# Side-chain choices for a minibinder against a Ruminococcus acyltransferase-domain protein

The target is a phospholipid/glycerol acyltransferase domain-containing protein from Ruminococcus, or possibly one domain of it.

Target sequence: MKKENKLIYRGLRLIFKPLFHILFRPVIIGRENIPSDGAAVLAGNHKHAFDPIFVDVCTKRIVCTLAKKELHDGKFGFIFRGAGTIPVDLHSARNPDALDAAVRALKEGEIVNVSPEAKRNNTSELLLPFKFGAAVMSYRTGAPVIPYAISGKYKPFRGRVTIKIGSPVYPAGKDTDTINREIYNSVAELLMKIMPQDELKSKRFSSYDEWRTEYEKTS

Starting binder sequence: MEEAPRELEEYLDREGMSPETKRQRMIGFLLMMLMQKAADKDEEGETEESEEEEELILRYLAYYLSQGQ

Predicted starting complex, target first:
Amino acid sequence: MKKENKLIYRGLRLIFKPLFHILFRPVIIGRENIPSDGAAVLAGNHKHAFDPIFVDVCTKRIVCTLAKKELHDGKFGFIFRGAGTIPVDLHSARNPDALDAAVRALKEGEIVNVSPEAKRNNTSELLLPFKFGAAVMSYRTGAPVIPYAISGKYKPFRGRVTIKIGSPVYPAGKDTDTINREIYNSVAELLMKIMPQDELKSKRFSSYDEWRTEYEKTS
Amino acid sequence: MEEAPRELEEYLDREGMSPETKRQRMIGFLLMMLMQKAADKDEEGETEESEEEEELILRYLAYYLSQGQ
């Protein structure tokens, strides 16, 4: 991340962090699983535009978040660019520039946050299928993947949001499918532990293998 | 959530926040609302109601920015 962007990022953090606590009364579980130094990939479910801010609240470290190119380059893009986003073209099957930028950040010892669902999950599925980006980043760099799950609603003063951060997934000795499977299973398990039971009952759960089978049927 | 800026302002007043702290937190909240609007437009599309809400947020933001002079 460029020096000027780090200053803007830290300034925005000073404003957003206490504000986030006032508005949403967050519950943070497993914060110790985010390493105090060294590279890591943070990967979790995605349901709201505020999810990256919640992740930033969990650590003092600078977190580089992958964001849609349209938001990064759009009308209020200066906010997203100042937050250290890496633009991703979600209309492309491949994102070599975004992957290379993320790998470069990881090789420099930074944290990269990615939403492997690649979109906000507004469906009855508990968790959408995971793209391989987080697994590939971890495979190429040796960085662990720190899974997390976010549950709750970002309703100012009326809601409560919870994040649970899980144990690291280490890439050594594993191919990318194995890493991606472990990330998916970890995020699903974390989400099931923090989601209220009445909400959880309304969700359909699809296993990693069910998504792989569904992909094969449609391709 | 037009009520949320008023609710935050009232909360900050009750907590006895300095005028500068209140201003900074109001600005921060309004920036978060703009981020949410940008993300919602990208996913759900533009509506007249959404444009009106954005304009309201920008007027709140202009008010608090002007108080810092």

The target's site includes a hydrophobic surface built from helical residues such as F16, L19, I22, F50, I79 and F80. Strand residue K68 and loop residues H48, K75, R120 and R158 add polar and charged groups. The binder has 69 residues and meets the site with three helices. Nothing here has been assayed: all structures and binding effects are model predictions.

## Step 1: L8F+L31I+M35E

The starting design is the first lead. Its L8 contacts target L19 and F157, while its L31 and M35 share target F16 and I79, with M35 also reaching I53 and F80. Predicted affinity after L8F+L31I+M35E is sharply reduced, and no reliable complex emerges. Burying a glutamate among hydrophobic residues is a plausible cause, though it is not tested alone.

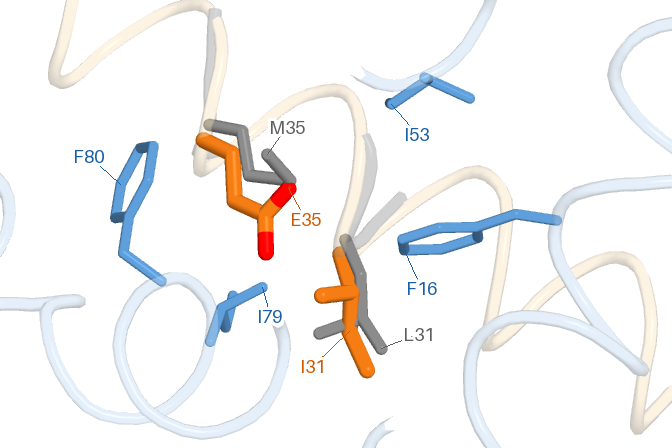
M35E and L31I laid onto the earlier pose, with old side chains gray, new ones orange, and target F16, I53, I79 and F80 blue. Each close-up shows one of several predicted models, with close polar atoms joined by dashes; the text counts only contacts that most of the models share.

## Step 2: L8Y+L58V

Binder L8, in helix 1, lies against target L19 and F157; binder L58, in helix 3, meets target F76. For predicted binding, L8Y+L58V is highly detrimental. The binder's placement becomes uncertain, perhaps because tyrosine crowds one patch or valine falls short of the other.

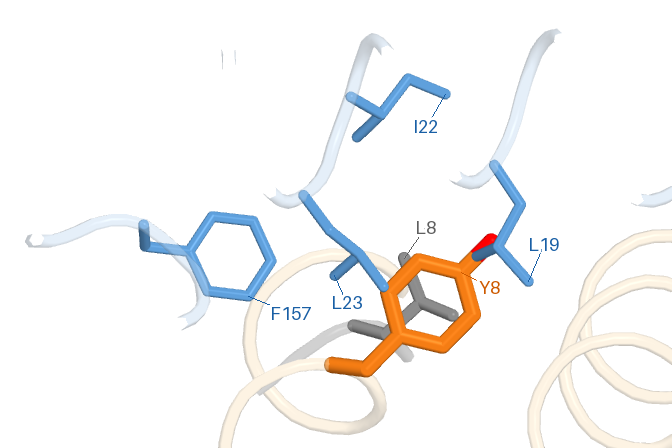
L8Y beside target L19, I22, L23 and F157.

## Step 3: A4L+G28Y+L34K

Binder A4 touches target P156. On binder helix 2, G28 grazes target I15, F16 and L19, and L34 rests on target F76. Carrying A4L+G28Y+L34K, the modelled complex appears far less stable than the current lead. Its geometry is unresolved, but a tyrosine may not fit where glycine lets the helix approach closely.

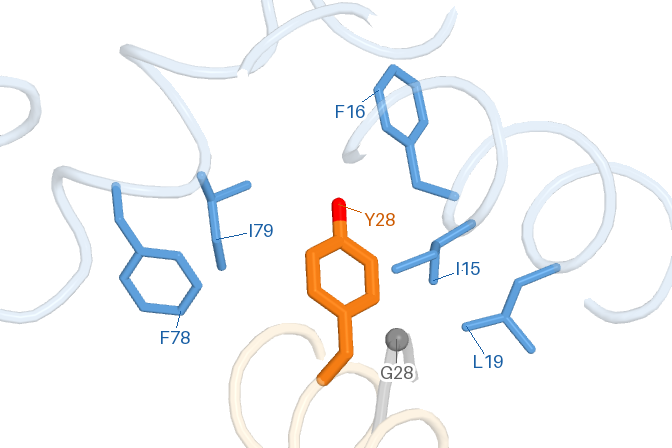
G28Y with target I15, F16, L19 and I79.

## Step 4: E7D+Q36E+S50G

Binder E7 contacts target F157 and pairs with R158. Binder Q36 hydrogen-bonds to target H48 and leans on F50, while binder S50 has no lasting partner. With E7D+Q36E+S50G, the predicted grip is greatly loosened. No dependable structure results, so contacts cannot identify the cause.

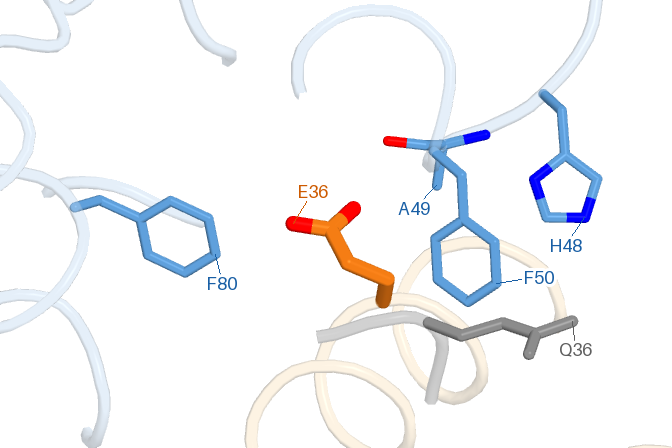
Q36E near target H48, A49, F50 and F80.

## Step 5: G28V+D40Y+D42W

Binder G28 skims the hydrophobic surface, and binder D40 forms a salt bridge with target R120. Binder D42 pairs with target K68, beside L71 and E70. The computed call for G28V+D40Y+D42W is that binding is far down. No convincing arrangement is found; added bulk and the removal of two salt bridges could both contribute.

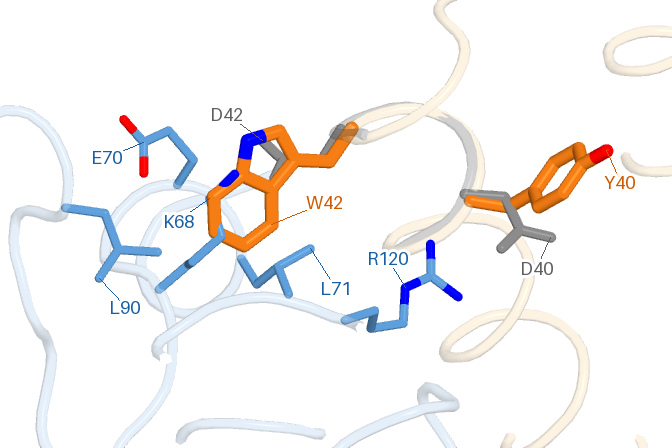
D42W and D40Y overlaid on the earlier pose, with target K68, E70, L71 and R120.

## Step 6: D40F

This substitution replaces only binder D40, the partner of target R120. It would seem that D40F leaves predicted affinity much lower, with no trustworthy docking. The position probably needs its charge, or cannot accommodate a large hydrophobic ring.

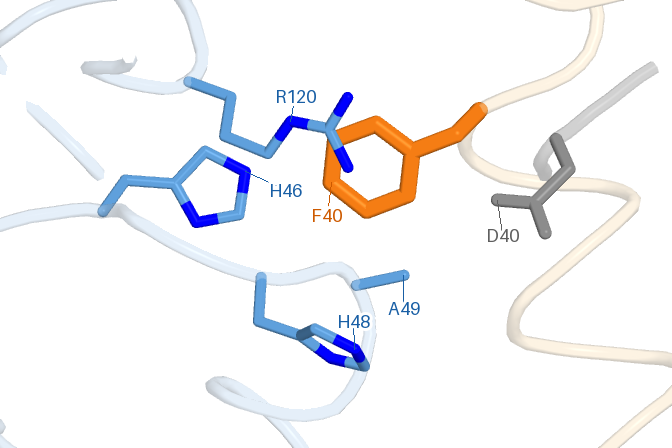
D40F with target H46, H48, A49 and R120.

## Step 7: Y11F+F29T+A39S

Binder Y11 contacts target I22 and F157, binder F29 covers target L19 and L23, and binder A39 makes a backbone hydrogen bond with target R120. After Y11F+F29T+A39S, modelled affinity is greatly reduced. The binder has no settled position. Losing the F29 ring is a reasonable suspect, though the effects are not separated.

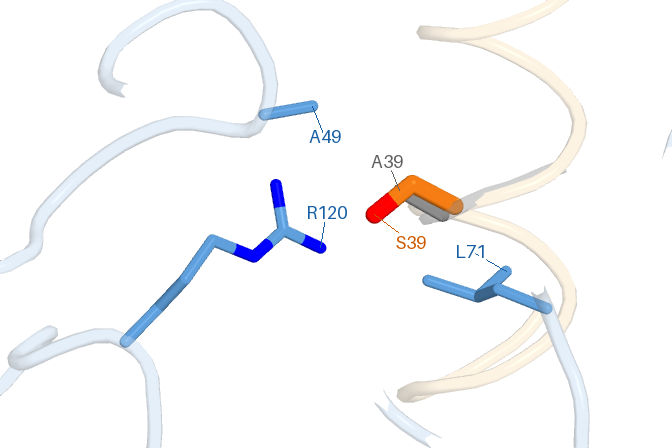
A39S laid onto the earlier pose beside target A49, L71 and R120.

## Step 8: R25L

Binder R25, in helix 2, rests against target I22. As far as predicted binding goes, R25L is beneficial, and it enters the current lead. Leucine lightly touches target I15, P18, L19 and I22, a nonpolar patch that probably suits it better than it suits a charged arginine.

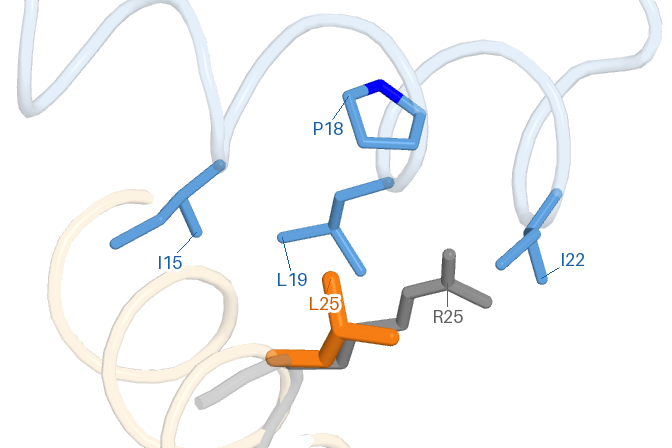
R25L among target I15, P18, L19 and I22.

## Step 9: M17Y+A39D+D42V

Binder loop residue M17 has no steady contact, and binder A39 has its backbone bond with target R120. Binder D42 pairs with target K68 but sits near the like-charged E70. With M17Y+A39D+D42V, the modelled complex appears more stable than the current lead, and all three carry forward.

Binder D39 now bridges target K68 and R120 while contacting A49 and L71. Binder V42 meets target E70 and L71, binder Y17 brushes target I22, and binder E43 moves its salt bridge from R120 to K68. Relocating the acid plausibly serves two basic residues while relieving repulsion from E70, although no substitution can be credited alone.

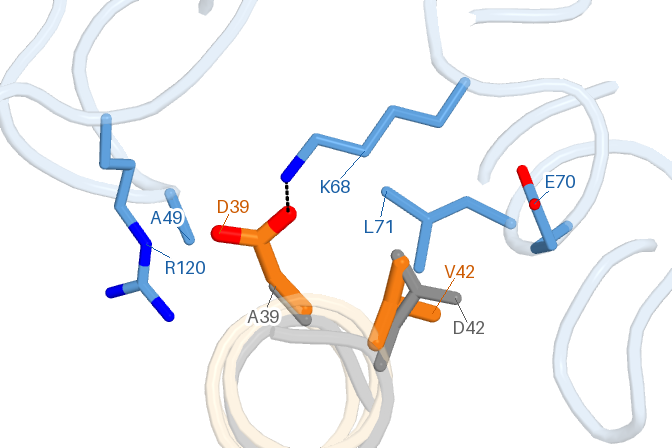
A39D and D42V with target A49, K68, E70, L71 and R120.

## Step 10: F29Y+Q36E+E44D

Binder F29 covers target L19 and L23, and binder E44 grazes target R120. Binder Q36 now contacts target H48 and F50 without a hydrogen bond. Altered by F29Y+Q36E+E44D, the binder keeps about the same predicted grip, so the current lead stays. Its Y29 retains both partners, E36 hydrogen-bonds to H48, and D44 loses contact. The effects may be small or may cancel.

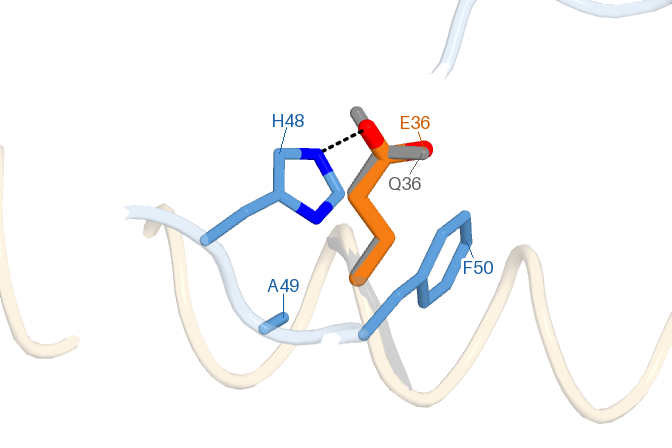
Q36E beside target H48, A49 and F50.

## Step 11: P5F+Q36E

Binder P5, in helix 1, makes no persistent target contact; binder Q36 lies against target H48 and F50. The prediction for P5F+Q36E is that binding is up, and both join the current lead.

Binder E36 hydrogen-bonds to H48, while F5 stays off the target. Elsewhere, binder E3 gains a salt bridge to target R158, and binder M33 reaches F50. Replacing proline may steady helix 1. Since Q36E also appears in neutral and unfavorable combinations, its hydrogen bond alone is an insufficient explanation.

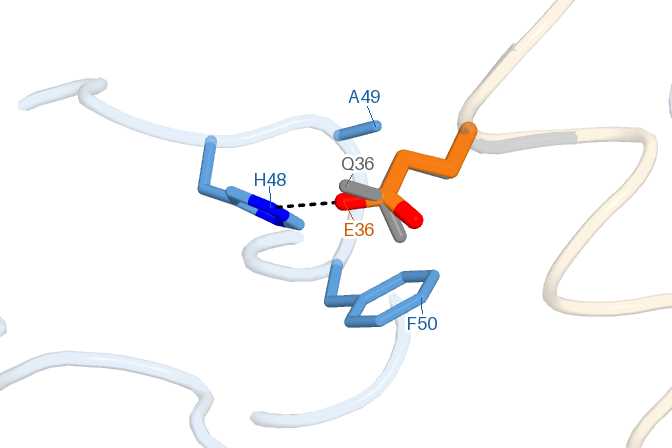
Q36E with target H48, A49 and F50.

## Step 12: L25V+D39L

Binder L25 lightly contacts target I15, P18 and L19, and binder D39 bridges target K68 and R120. L25V+D39L would seem to leave computed affinity far lower. Valine only grazes L19, while leucine contacts target A49, L71 and R120 without either salt bridge. Binder E43 regains its pairing with R120, but this apparently cannot offset the losses.

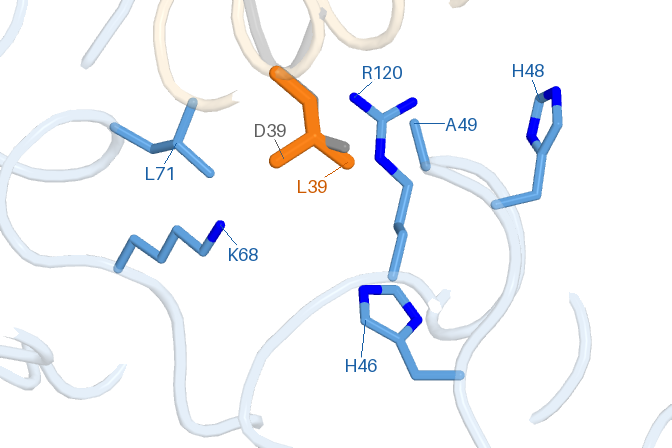
D39L near target A49, K68, L71 and R120.

## Step 13: A4V+L8Y

Binder A4 sits on target P156, and binder L8 on target L19 and F157. Predicted affinity after A4V+L8Y is sharply reduced. Both retain their partners and tyrosine adds target I22, so the contacts do not explain the drop. Every variant with an aromatic at binder position 8 fares badly, suggesting limited room, though each carries other substitutions.

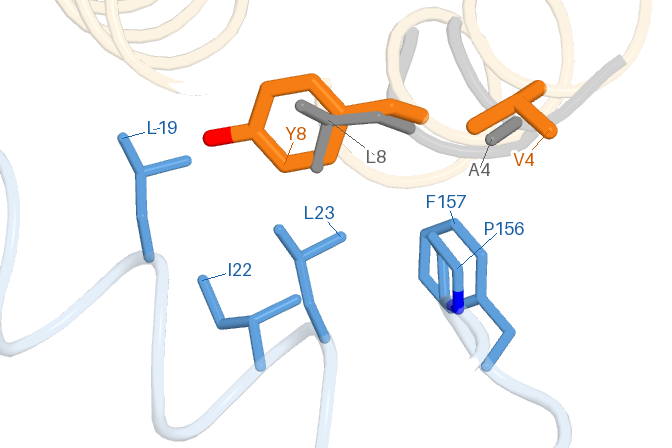
L8Y and A4V with target L19, I22, P156 and F157.

## Step 14: E3H+E7V+Y17N

Binder E3 and E7 both pair with target R158, and binder Y17 brushes target I22. For modelled binding, E3H+E7V+Y17N is detrimental. Binder H3 and N17 lack steady contacts; V7 still touches target F157, but binder Y11 no longer does. Losing both salt bridges likely weakens the anchoring of helix 1.

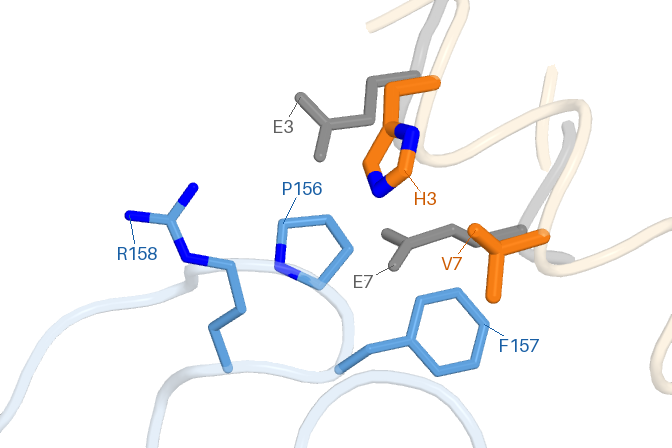
E7V and E3H beside target P156, F157 and R158.

## Step 15: A38S

Binder A38 makes glancing contact with target L71, F76 and F80. Carrying A38S, the predicted complex appears about as stable as the current lead, which is retained. Serine settles against F80, and is probably small enough to disturb little.

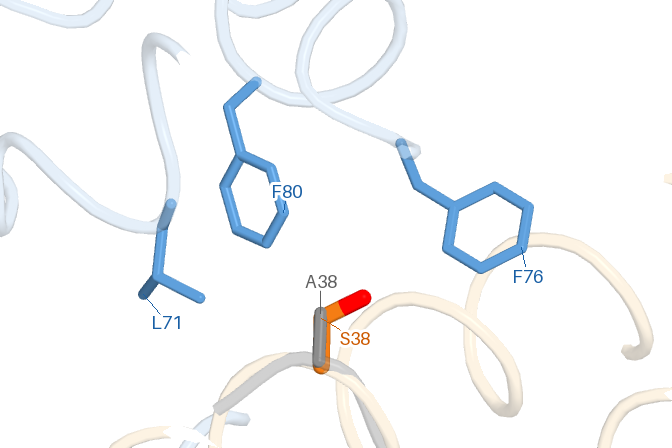
A38S among target L71, F76 and F80.

## Step 16: L25W

Binder L25 skims target I15, P18 and L19. With L25W, the expected grip is greatly loosened. Tryptophan lies against target P18 and I22, while binder F29 loses target L19. The large ring may disrupt neighboring packing, so hydrophobicity alone seems insufficient here.

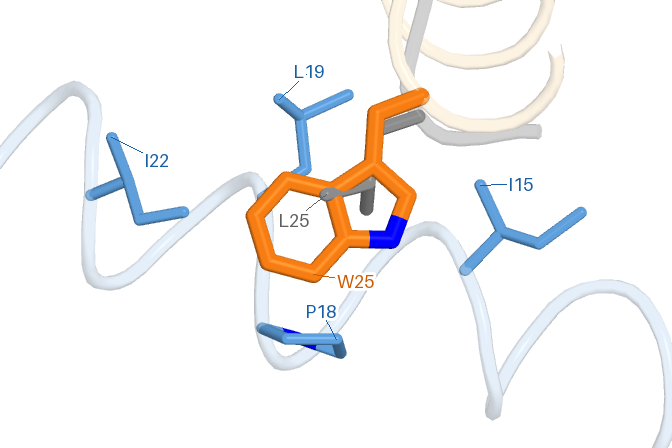
L25W with target I15, P18, L19 and I22.

## Step 17: L34K+A38N+D40Q

Binder L34 contacts target F76 and I79, binder A38 grazes target L71, F76 and F80, and binder D40 pairs with target R120. The computed call for L34K+A38N+D40Q is that binding is down. Lysine keeps only F76, asparagine loses F80, and glutamine merely brushes R120. Binder L31 and M35 also lose hydrophobic contacts, suggesting that both packing and charge pairing suffer.

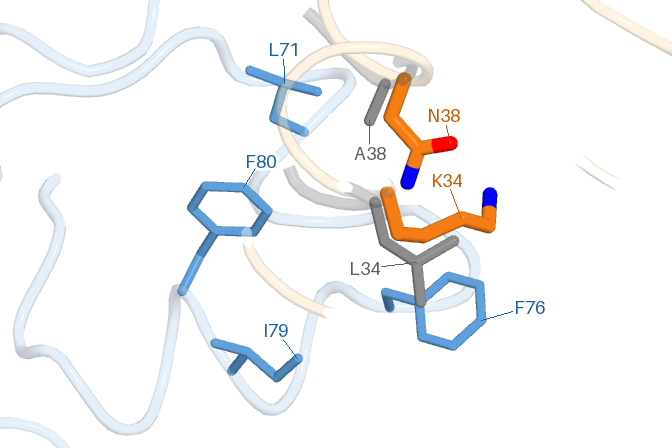
L34K and A38N near target L71, F76, I79 and F80.

## Step 18: G28I+L34Y+E43Q

Binder G28 lies close to target I15, F16 and L19, and binder L34 contacts target F76 and I79. Binder E43 pairs with target K68 and touches R120. It seems that G28I+L34Y+E43Q leaves predicted affinity much lower, with no credible bound structure. Crowding at position 28 would fit all three glycine replacements, though none is isolated, and the lost charge may also matter.

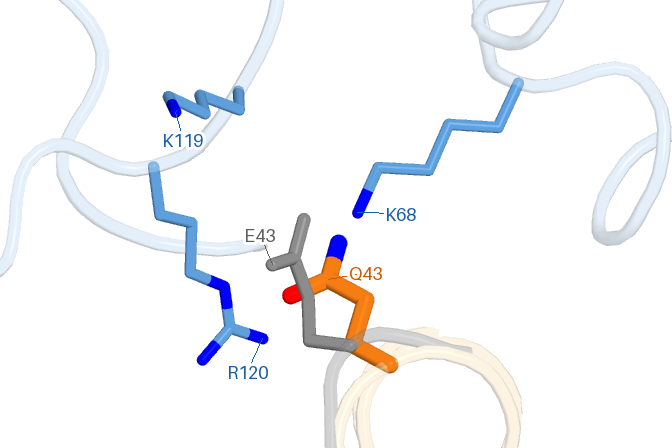
E43Q overlaid on the earlier pose with target K68, K119 and R120.

## Final design: P5F+M17Y+R25L+Q36E+A39D+D42V

The best design comes from step 11 and includes the substitutions of steps 8 and 9. It is predicted to bind far better than the start, with a confidently modelled interface.

Final binder sequence: MEEAFRELEEYLDREGYSPETKRQLMIGFLLMMLMEKADDKVEEGETEESEEEEELILRYLAYYLSQGQ

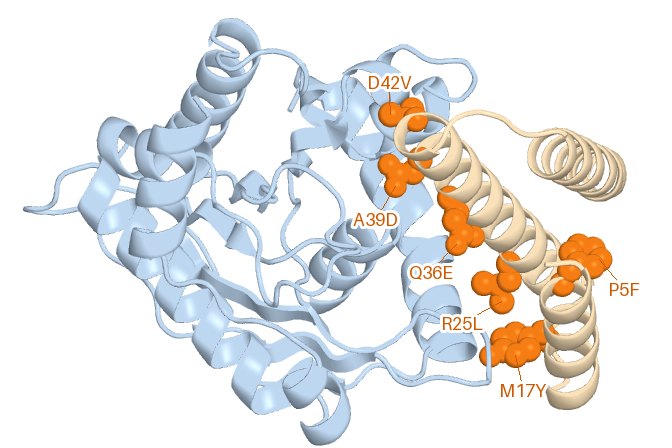
The final complex, with the target pale blue, the binder pale orange and substituted side chains as orange spheres.

## What this target wants from a binder

The predictions favor a hydrophobic face on binder helix 2, where F29 and L31 through M35 cover target F16, L19, F50, F76, I79 and their neighbors. They favor leucine over arginine or tryptophan at binder position 25, and accept alanine or serine at 38.

Farther along, they favor acids: binder D39, D40 and E43 engage target K68 and R120, and binder E36 bonds to target H48, while uncharged binder V42 sits beside target E70. Binder helix 1 offers E3 and E7 to target R158, and L8 and Y11 to target F157. On helix 3, binder E54 and L58 meet target K75 and F76.

The clearest things to avoid are tryptophan at binder position 25 and phenylalanine at 40. Combined substitutions also argue, less directly, against enlarging binder G28, placing aromatics at 8, putting charge at 34 or 35, and removing the acids at 3, 7 and 39.